Designing a minibinder against a fungal CENP-V/GFA domain-containing protein

The target is a CENP-V/GFA domain-containing protein from Fungi, and the binder is a minibinder of 73 residues.

Target sequence: MDAKEARGEAPEKPVEDWQKRAPYKIHESNENFKARYEASCHCGRVKYQLSREEPLDSKLCHCTTCQTQHAAPFQWAAIFHKDDINFSNGHHDLEWYDPSSKSIEHKLPCKVRCSFCHSPIMDEGRNMILLFPSLVHLKNDEDKANFKPRCHMFYSQRVMDIPDGLPKWSGLNDSSELIEDSPPELVREHERKREQERKEKHEKEEKGEKDEKK

Starting binder sequence: VDDDGITHEPPEREGDYVKFVFYYEDEDGEEQEQEITVPVDELDARAWHLLIWFGNDEDAEALYDAAKEVLKQ

Predicted complex (target, then binder):
């Protein structure tokens, strides 16, 4: 059996329902999928293309569970739409892991890895996917800049300081405190936003309007 | 709530877990219900899953914050 058959590149099996839907659906050659990036796992069995110029978001998570799940001091991940990805090889060599039930059933949201080398490939959600930029072939400074993390979250749980001047949220971005070497202008902007939200909440409570509602 | 068709129950604490229940329409227009239970000590990592579930930061952040509030009470 040659390597293509071992990787399932020429399957004769019926296509299962999950393989017909994003993110696993293969874009036909006559579709408007314009590859901007290529990515692969360590062994090369799983390969995919990305069509979006910049991730919807790119973040570093310092929480201790991310440290455990990735065996690393933090998790670097980027968010894409499920339609932004096209597997060019090895999408039959994927395995799922559901952290909630600690099982390998395909139950969303879940983690997805290469079944052979176990490189993490993505986390699959309902409309979006979480990709790991370390697998993406960032060939030049422009590519690297496009994937640059926008912030650190759960930075209070870090194992080391990363004094890069990026926003550092003590917990989840936007809803926690900006700490350490976060940009001062952003700290002031966030404080103004939270103060305004407190004023609006207080005004609603004082009016006591009952519109049955809510 | 946004136009993406997802609604949810308020989060509930069940011992050492937080339970989320979502309602949404799939690609065929069929209503779906999904329950997700998360260990309290793994809630922070699961914030990623809320972000990629809703597809927008505002709804994910609100639900995460609601879960944190339930844990304080």
């Amino acid at each position: 059996m040659d390597a293509k058959e071992a990787r399932g590149e020429a399957p004769e099996k019926p296509v299962e329902d999950w393989q017909k839907r994003a993110p696993y659906k293969i874009h036909e050659s006559n579709e408007n999928f314009k590859a901007r990036y290529e990515a692969s796992c360590h062994c090369g069995r799983v390969k995919y293309q990305l069509s979006r110029e910049e991730p919807l978001d790119s973040k570093l998570c310092h929480c201790t569970t991310c440290q455990t799940q990735h065996a690393a001091p933090f998790q670097w991940a980027a968010i894409f739409h499920k339609d932004d990805i096209n597997f060019s090889n090895g999408h039959h060599d994927l395995e799922w892991y559901d952290p909630s039930s600690k099982s390998i059933e395909h139950k969303l949201p879940c983690k997805v890895r290469c079944s052979f080398c176990h490189s993490p490939i993505m986390d699959e959600g309902r409309n979006m996917i979480l990709l790991f930029p370390s697998l993406v072939h960032l060939k030049n400074d422009e590519d690297k800049a496009n994937f640059k993390p926008r912030c650190h979250m759960f930075y209070s749980q870090r194992v080391m300081d990363i004094p890069d001047g990026l926003p550092k949220w003590s917990g989840l971005n936007d809803s926690s405190e900006l700490i350490e070497d976060s940009p001062p202008e952003l700290v002031r902007e966030h404080e103004r936003k939270r103060e305004q939200e407190r004023k609006e909440k207080h005004e609603k409570e004082e009016k006591g309007e009952k519109d049955e509602k809510k | 709530v946004d136009d993406d068709g997802i609604t949810h129950e308020p989060p509930e604490r069940e011992g050492d877990y937080v339970k989320f229940v979502f309602y949404y329409e799939d690609e065929d227009g069929e209503e779906q219900e999904q329950e997700i239970t998360v260990p309290v000590d793994e809630l922070d990592a699961r914030a990623w899953h809320l972000l990629i579930w809703f597809g927008n930061d505002e709804d994910a952040e609100a639900l995460y914050d609601a879960a944190k509030e339930v844990l304080k009470q």

The structures here are computed, and every statement about binding comes from a prediction model, not from a laboratory test.

The first trial makes two substitutions in the starting design, Glu42Gln/Asp44Ser. It seems that this variant binds the target much less strongly than the incumbent, by prediction. Glu42 lies in a loop and only grazes the target's Thr65, Pro99 and Lys102. Asp44, on the binder's first helix, packs against the target's Cys63 and Phe154 and hydrogen-bonds to its Gln157. Serine is shorter and uncharged, so it may not fill that role, but the model finds no dependable placement for the variant, and the two changes can't be separated. The starting design stays the incumbent.

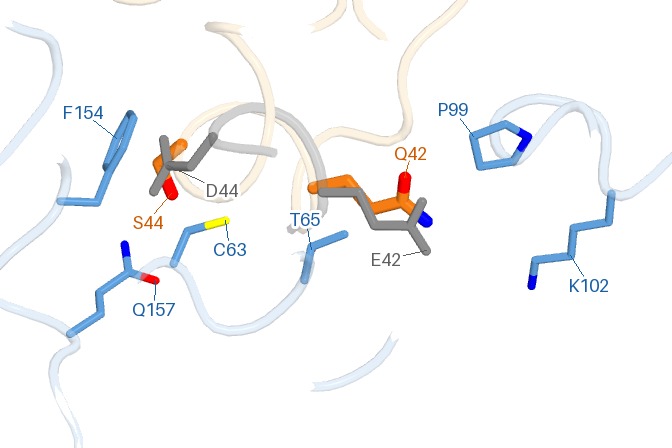
Asp44Ser and Glu42Gln, with the old side chains gray, the new ones orange and the target's Cys63, Thr65, Pro99, Lys102, Phe154 and Gln157 blue. Here and below, any dashes link polar atoms that lie close in one sampled model; a bond that most other predictions lack is treated as absent in the text.

The second trial is Ala47Met, also on the first helix. The variant is likely to bind the target less avidly than the incumbent, the model predicts. Ala47 is a small residue resting on the target's Phe154. Methionine reaches the target's Leu172 instead, and the binder's Glu61 loses its packing on the target's Asp174. The longer side chain probably disturbs a closely fitted spot. The incumbent is unchanged.

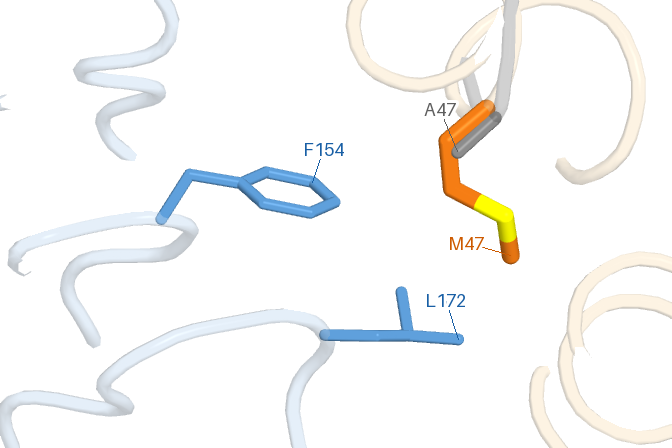
Ala47Met beside the target's Phe154 and Leu172.

The third trial pairs two substitutions on the first helix, Leu51Trp/Phe54Leu. Taken together, they appear to favor binding, in a plain predicted gain. Leu51 merely brushes the target's Lys59 and Ile79, whereas Trp51 packs on Asp57, Ile79 and Met128 and hydrogen-bonds to Asp57, all on the target. Residue 54 stays at the margin, near the target's Arg126, before and after. The broad aromatic ring plausibly supplies much of the gain, though the pair was never split. Both substitutions are carried forward in the new incumbent.

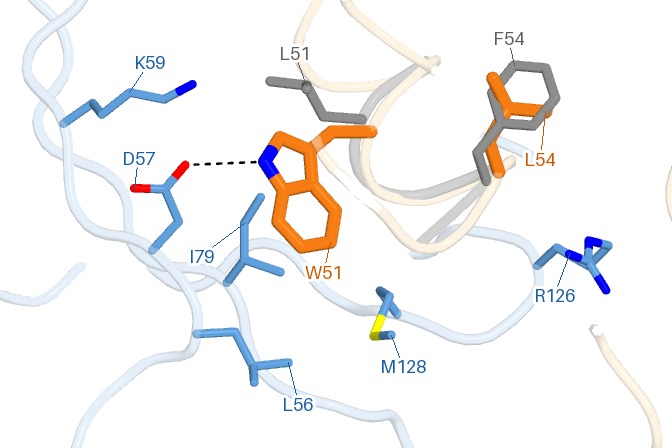
Leu51Trp and Phe54Leu, with the target's Leu56, Asp57, Lys59, Ile79, Arg126 and Met128.

The fourth trial returns to the first helix with Asp44Arg: a large loss of predicted affinity. In the incumbent, Asp44 still packs on the target's Cys63 and Phe154 and hydrogen-bonds to Gln157. Arginine is much larger and reverses the charge, so it probably can't occupy the same space. No trustworthy pose emerges, so its new contacts can't be described. The incumbent stays.

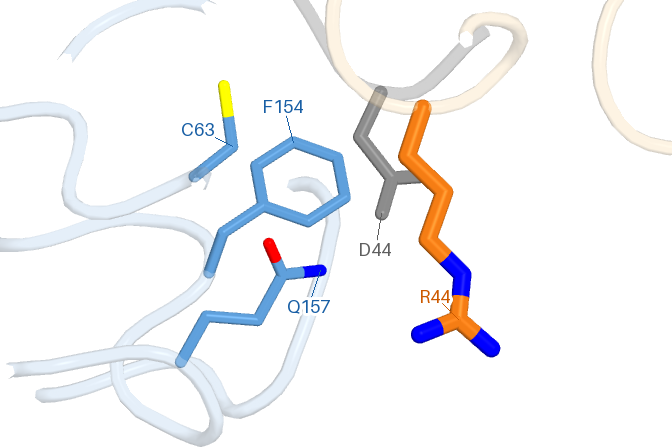
Asp44Arg near the target's Cys63, Phe154 and Gln157.

The fifth trial is Ile52Asp, in the middle of the first helix. It seems that this variant binds much less strongly than the incumbent, again by prediction. Ile52 packs on a largely greasy patch of the target: Ile79, Asp123, Gly125, Met128, Ile129 and Leu130. Asp52 gives up Ile79, Asp123, Ile129 and Leu130, and its side chain hydrogen-bonds to the target's backbone at Arg126, Asn127 and Met128. The whole pose shifts. A charged group is probably a poor replacement for a hydrophobic one here, even with those new hydrogen bonds. The incumbent stays.

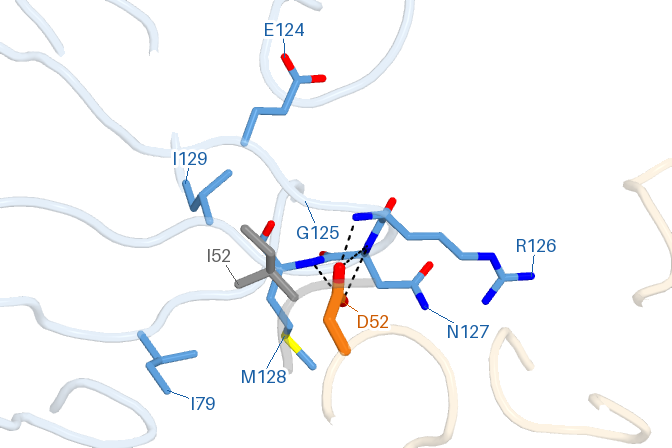
Ile52Asp with the target's Ile79, Glu124, Gly125, Arg126, Asn127, Met128 and Ile129.

The sixth trial is Asp44Val. The variant is likely to bind the target far less avidly than the incumbent, according to the model. Val44 keeps the packing on the target's Cys63 and Phe154, but the hydrogen bond to Gln157 is gone and the pose shifts. Valine has no polar group with which to replace that bond, which may be why keeping the packing isn't enough. The incumbent stays.

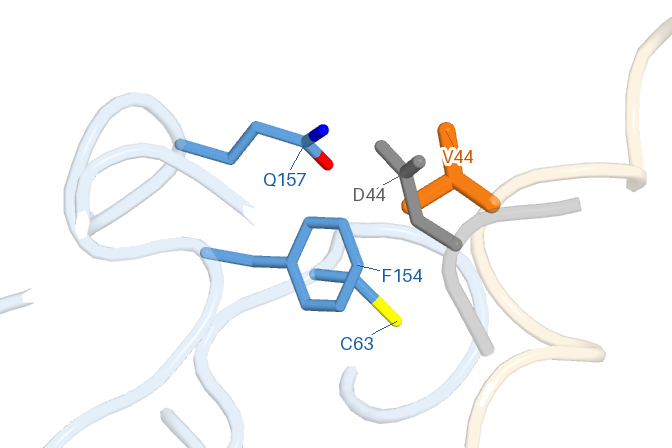
Asp44Val beside the target's Cys63, Phe154 and Gln157.

The seventh trial combines a loop change with a helix change, Asp3Gln/His49Lys. Taken together, these substitutions appear to disfavor binding strongly, by prediction. Asp3 hydrogen-bonds to the target's Asn127, and Gln3 makes no steady contact. On the first helix, His49 packs on the target's Pro109 and Asp123 and hydrogen-bonds to Asp123. Lys49 forms a salt bridge with Asp123 but loses the packing and sits near the target's Lys111, where like charges may repel. How the loss divides between the two positions is unknown. The incumbent stays.

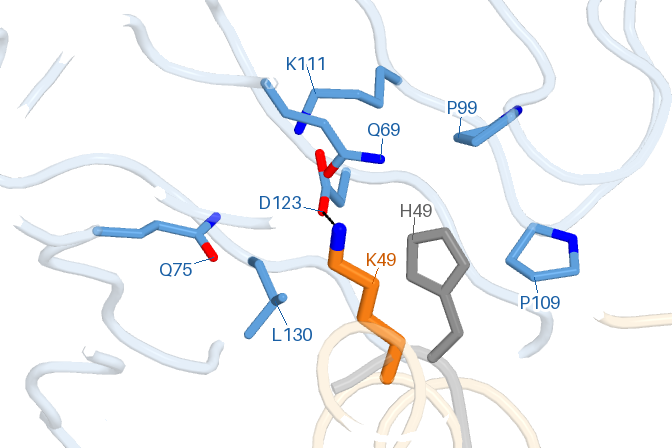
His49Lys among the target's Gln69, Gln75, Pro99, Pro109, Lys111, Asp123 and Leu130.

The eighth trial is Glu42Tyr, in the loop before the first helix. The outcome is a large loss of predicted affinity. Glu42 packs on the target's Thr65; Tyr42 does too, and adds Pro99. Elsewhere, the binder's Arg46 gains a salt bridge with the target's Asp98, while Glu61 exchanges its contacts at Ser175 for a hydrogen bond to Asn173. These contacts don't explain so large a drop. The incumbent stays.

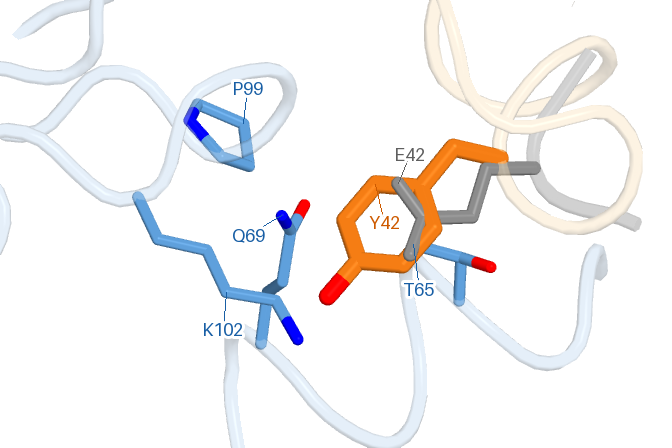
Glu42Tyr with the target's Thr65, Gln69, Pro99 and Lys102.

The ninth trial is Asp44Glu, which keeps the negative charge and lengthens the side chain. It seems that this variant also binds the target much less strongly than the incumbent, as modelled. Glu44 still packs on the target's Cys63 and Phe154, yet the hydrogen bond to Gln157 disappears. The extra length probably misplaces the acid, so charge alone doesn't appear to be enough. The incumbent stays.

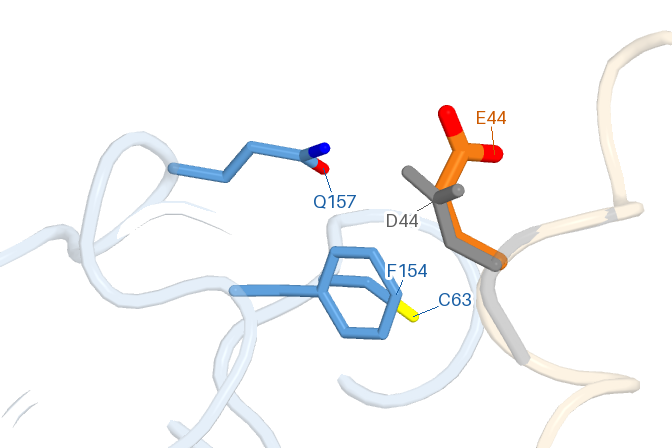
Asp44Glu near the target's Cys63, Phe154 and Gln157.

The tenth trial joins a strand change to a helix change, Thr37Val/Ile52Arg. The variant is likely to bind far less avidly than the incumbent, by prediction. Thr37 only skims the target's Ser100, while Ile52 is packed into the hydrophobic patch around the target's Ile79, Met128 and Leu130. A long, charged arginine probably suits that patch badly, but the model offers no dependable pose and the pair isn't separated. The incumbent stays.

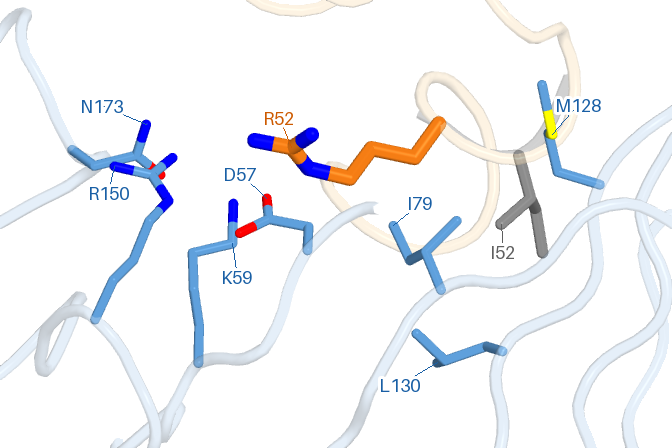
Ile52Arg, laid onto the earlier design's pose, with the target's Asp57, Lys59, Ile79, Met128, Leu130, Arg150 and Asn173.

The eleventh trial is Gln34Leu, on the binder's third strand. Taken on its own, it appears to be binding-neutral, by prediction. Gln34 lies lightly against the target's Lys107 and Leu108; Leu34 lies just as lightly against Leu108 and Pro109. With so little contact either way, the change from polar to greasy probably has little to act on. Since it brings no clear gain, it isn't carried forward.

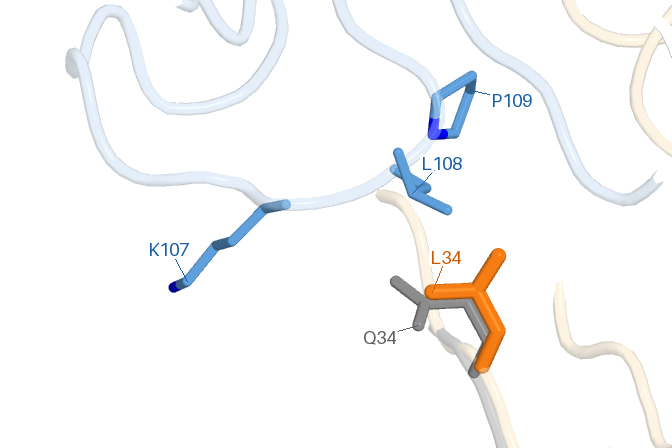
Gln34Leu beside the target's Lys107, Leu108 and Pro109.

The twelfth trial is Asp44Phe: a large loss of predicted affinity. Asp44's packing on the target's Cys63 and Phe154 and its hydrogen bond to Gln157 have no reliable counterpart, because the variant's pose is uncertain. Phenylalanine is bulky and can't replace the acid's polar contact, a likely reason for the drop. The incumbent stays.

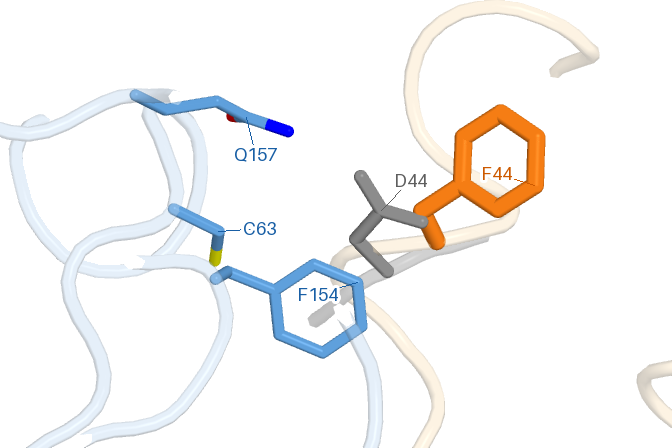
Asp44Phe with the target's Cys63, Phe154 and Gln157.

The thirteenth trial is Ile52Leu, a swap between two greasy side chains of equal size. It seems that the variant nevertheless binds much less strongly than the incumbent, in the model's estimate. Leu52 keeps the target's Asp123, Met128, Ile129 and Leu130 but loses Ile79 and Gly125. Backbone hydrogen bonding to the target continues. Since size and polarity are matched, the different branching of the side chain is the likeliest cause. The incumbent stays.

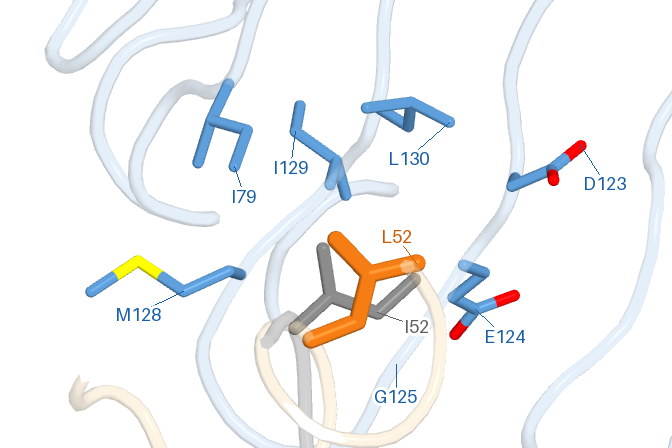
Ile52Leu with the target's Ile79, Asp123, Glu124, Gly125, Met128, Ile129 and Leu130.

The fourteenth trial is Leu54Phe/Asp65Ser, one change on each helix. The variant is likely to bind less avidly than the incumbent, by prediction. Residue 54 only touches the target's Arg126 in either form. On the second helix, Asp65 hydrogen-bonds to the target's Ser175, while Ser65 merely grazes it. The shorter side chain may reach less well, but the two effects can't be told apart. The incumbent stays.

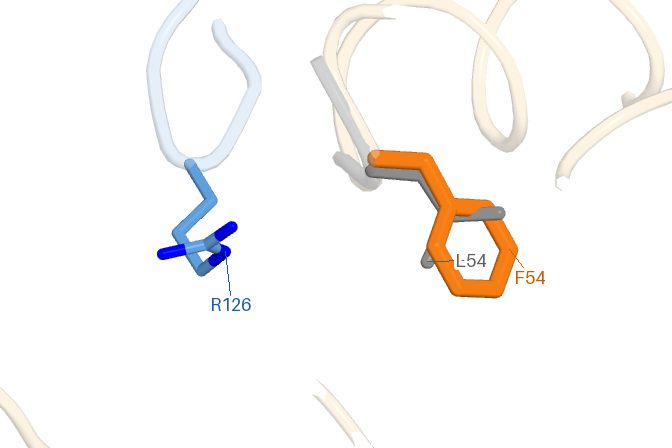
Leu54Phe beside the target's Arg126.

The fifteenth trial is Glu61Ile, on the second helix. Taken on its own, it appears to favor binding, a plain predicted gain. Glu61 packs on the target's Leu172 and Ser175 and hydrogen-bonds to the backbone of Ser175, but its negative charge lies close to the target's Asp174. Ile61 packs on Leu172, Asn173 and Asp174. Removing the like charge while keeping a greasy contact with Leu172 probably helps. Ile61 is carried forward in the new incumbent.

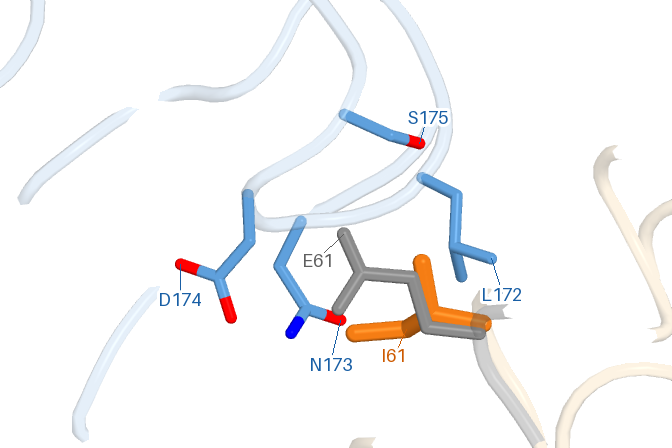
Glu61Ile with the target's Leu172, Asn173, Asp174 and Ser175.

The sixteenth trial is Thr37Ser, on the third strand. The outcome is parity in predicted affinity. Residue 37 bonds to the target's Ser100 through its own backbone, and that bond remains. The side chain's lost methyl group therefore probably matters little. The incumbent stays.

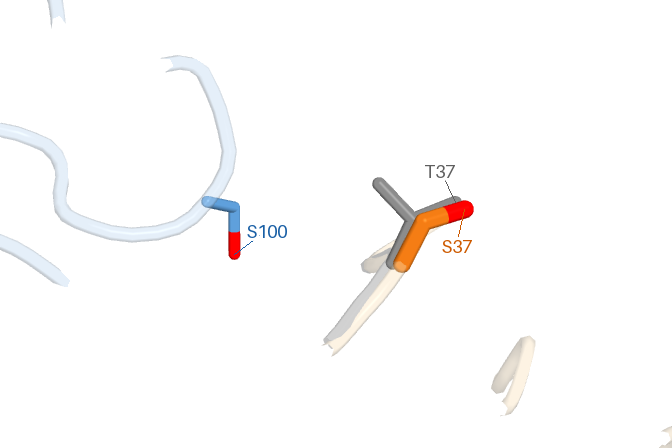
Thr37Ser beside the target's Ser100.

The seventeenth trial is Ile6Trp/Ala45Val. It seems that the variant binds less strongly than the incumbent, by prediction. In a loop, residue 6 packs on the target's Arg126 in both forms. On the first helix, Ala45 packs on the target's Thr65, and Val45 adds Cys63 and Cys66, while the binder's Glu42 loses its packing on Thr65. More contact at residue 45 doesn't bring a gain, and the contacts don't show which change does the harm. The incumbent stays.

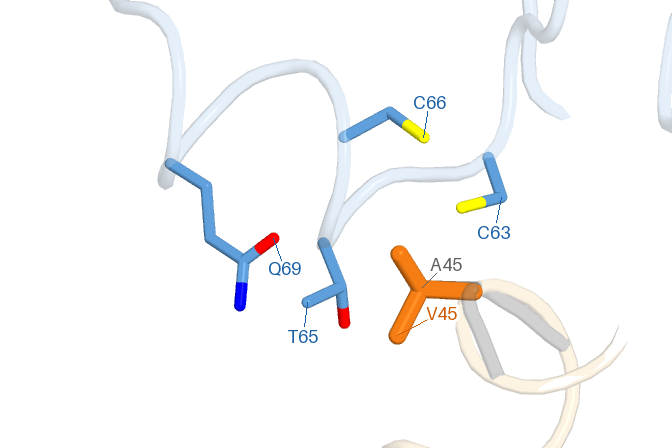
Ala45Val with the target's Cys63, Thr65, Cys66 and Gln69.

The eighteenth trial is Asp65Glu, on the second helix. The variant is likely to bind about as well as the incumbent, by prediction. Glu65 keeps the hydrogen bond to the target's Ser175 and also packs on it. Both acids seem able to serve here. The incumbent stays.

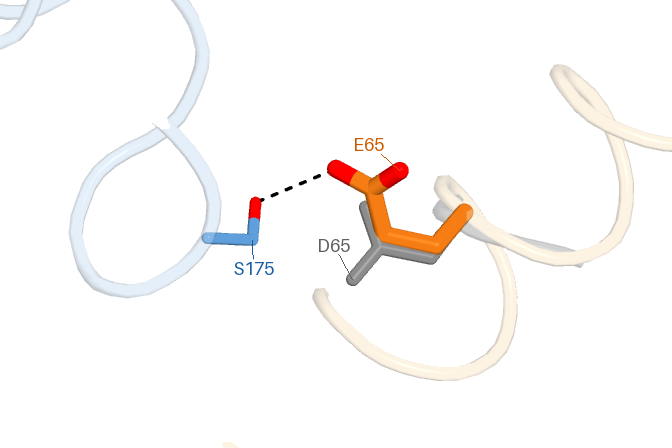
Asp65Glu beside the target's Ser175.

The best design overall is therefore the starting binder with Leu51Trp, Phe54Leu and Glu61Ile, and its predicted improvement over the start is large.

Final binder sequence: VDDDGITHEPPEREGDYVKFVFYYEDEDGEEQEQEITVPVDELDARAWHLWIWLGNDEDAIALYDAAKEVLKQ

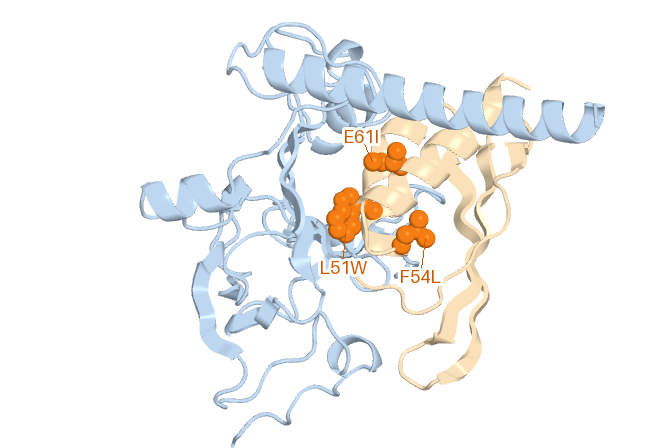
The whole final complex, with the target pale blue, the binder pale orange and the side chains that differ from the start as orange spheres.

What the predictions favor is a first helix fitted closely to this target. Position 44 wants aspartate: serine (tested alongside Glu42Gln), arginine, valine, glutamate and phenylalanine all fare much worse, and none is seen to keep the hydrogen bond to the target's Gln157. Position 52 wants isoleucine against the target's Ile79, Met128 and Leu130; avoid charge there, and don't assume leucine is equivalent. Position 47 favors small alanine over methionine. Tryptophan at 51 looks useful beside the target's Asp57, Ile79 and Met128, though its gain came together with Phe54Leu.

On the second helix, position 61 favors a greasy side chain near the target's Leu172 over an acid near its Asp174. Position 65 accepts either acid facing the target's Ser175; serine there is doubtful, having been tried only with Leu54Phe. Keeping Glu42 is favored over tyrosine, for reasons the contacts leave open, and His49 is a cautious choice to keep, since lysine was tried only with Asp3Gln. Positions 34 and 37 are more forgiving, at least toward Gln34Leu and Thr37Ser.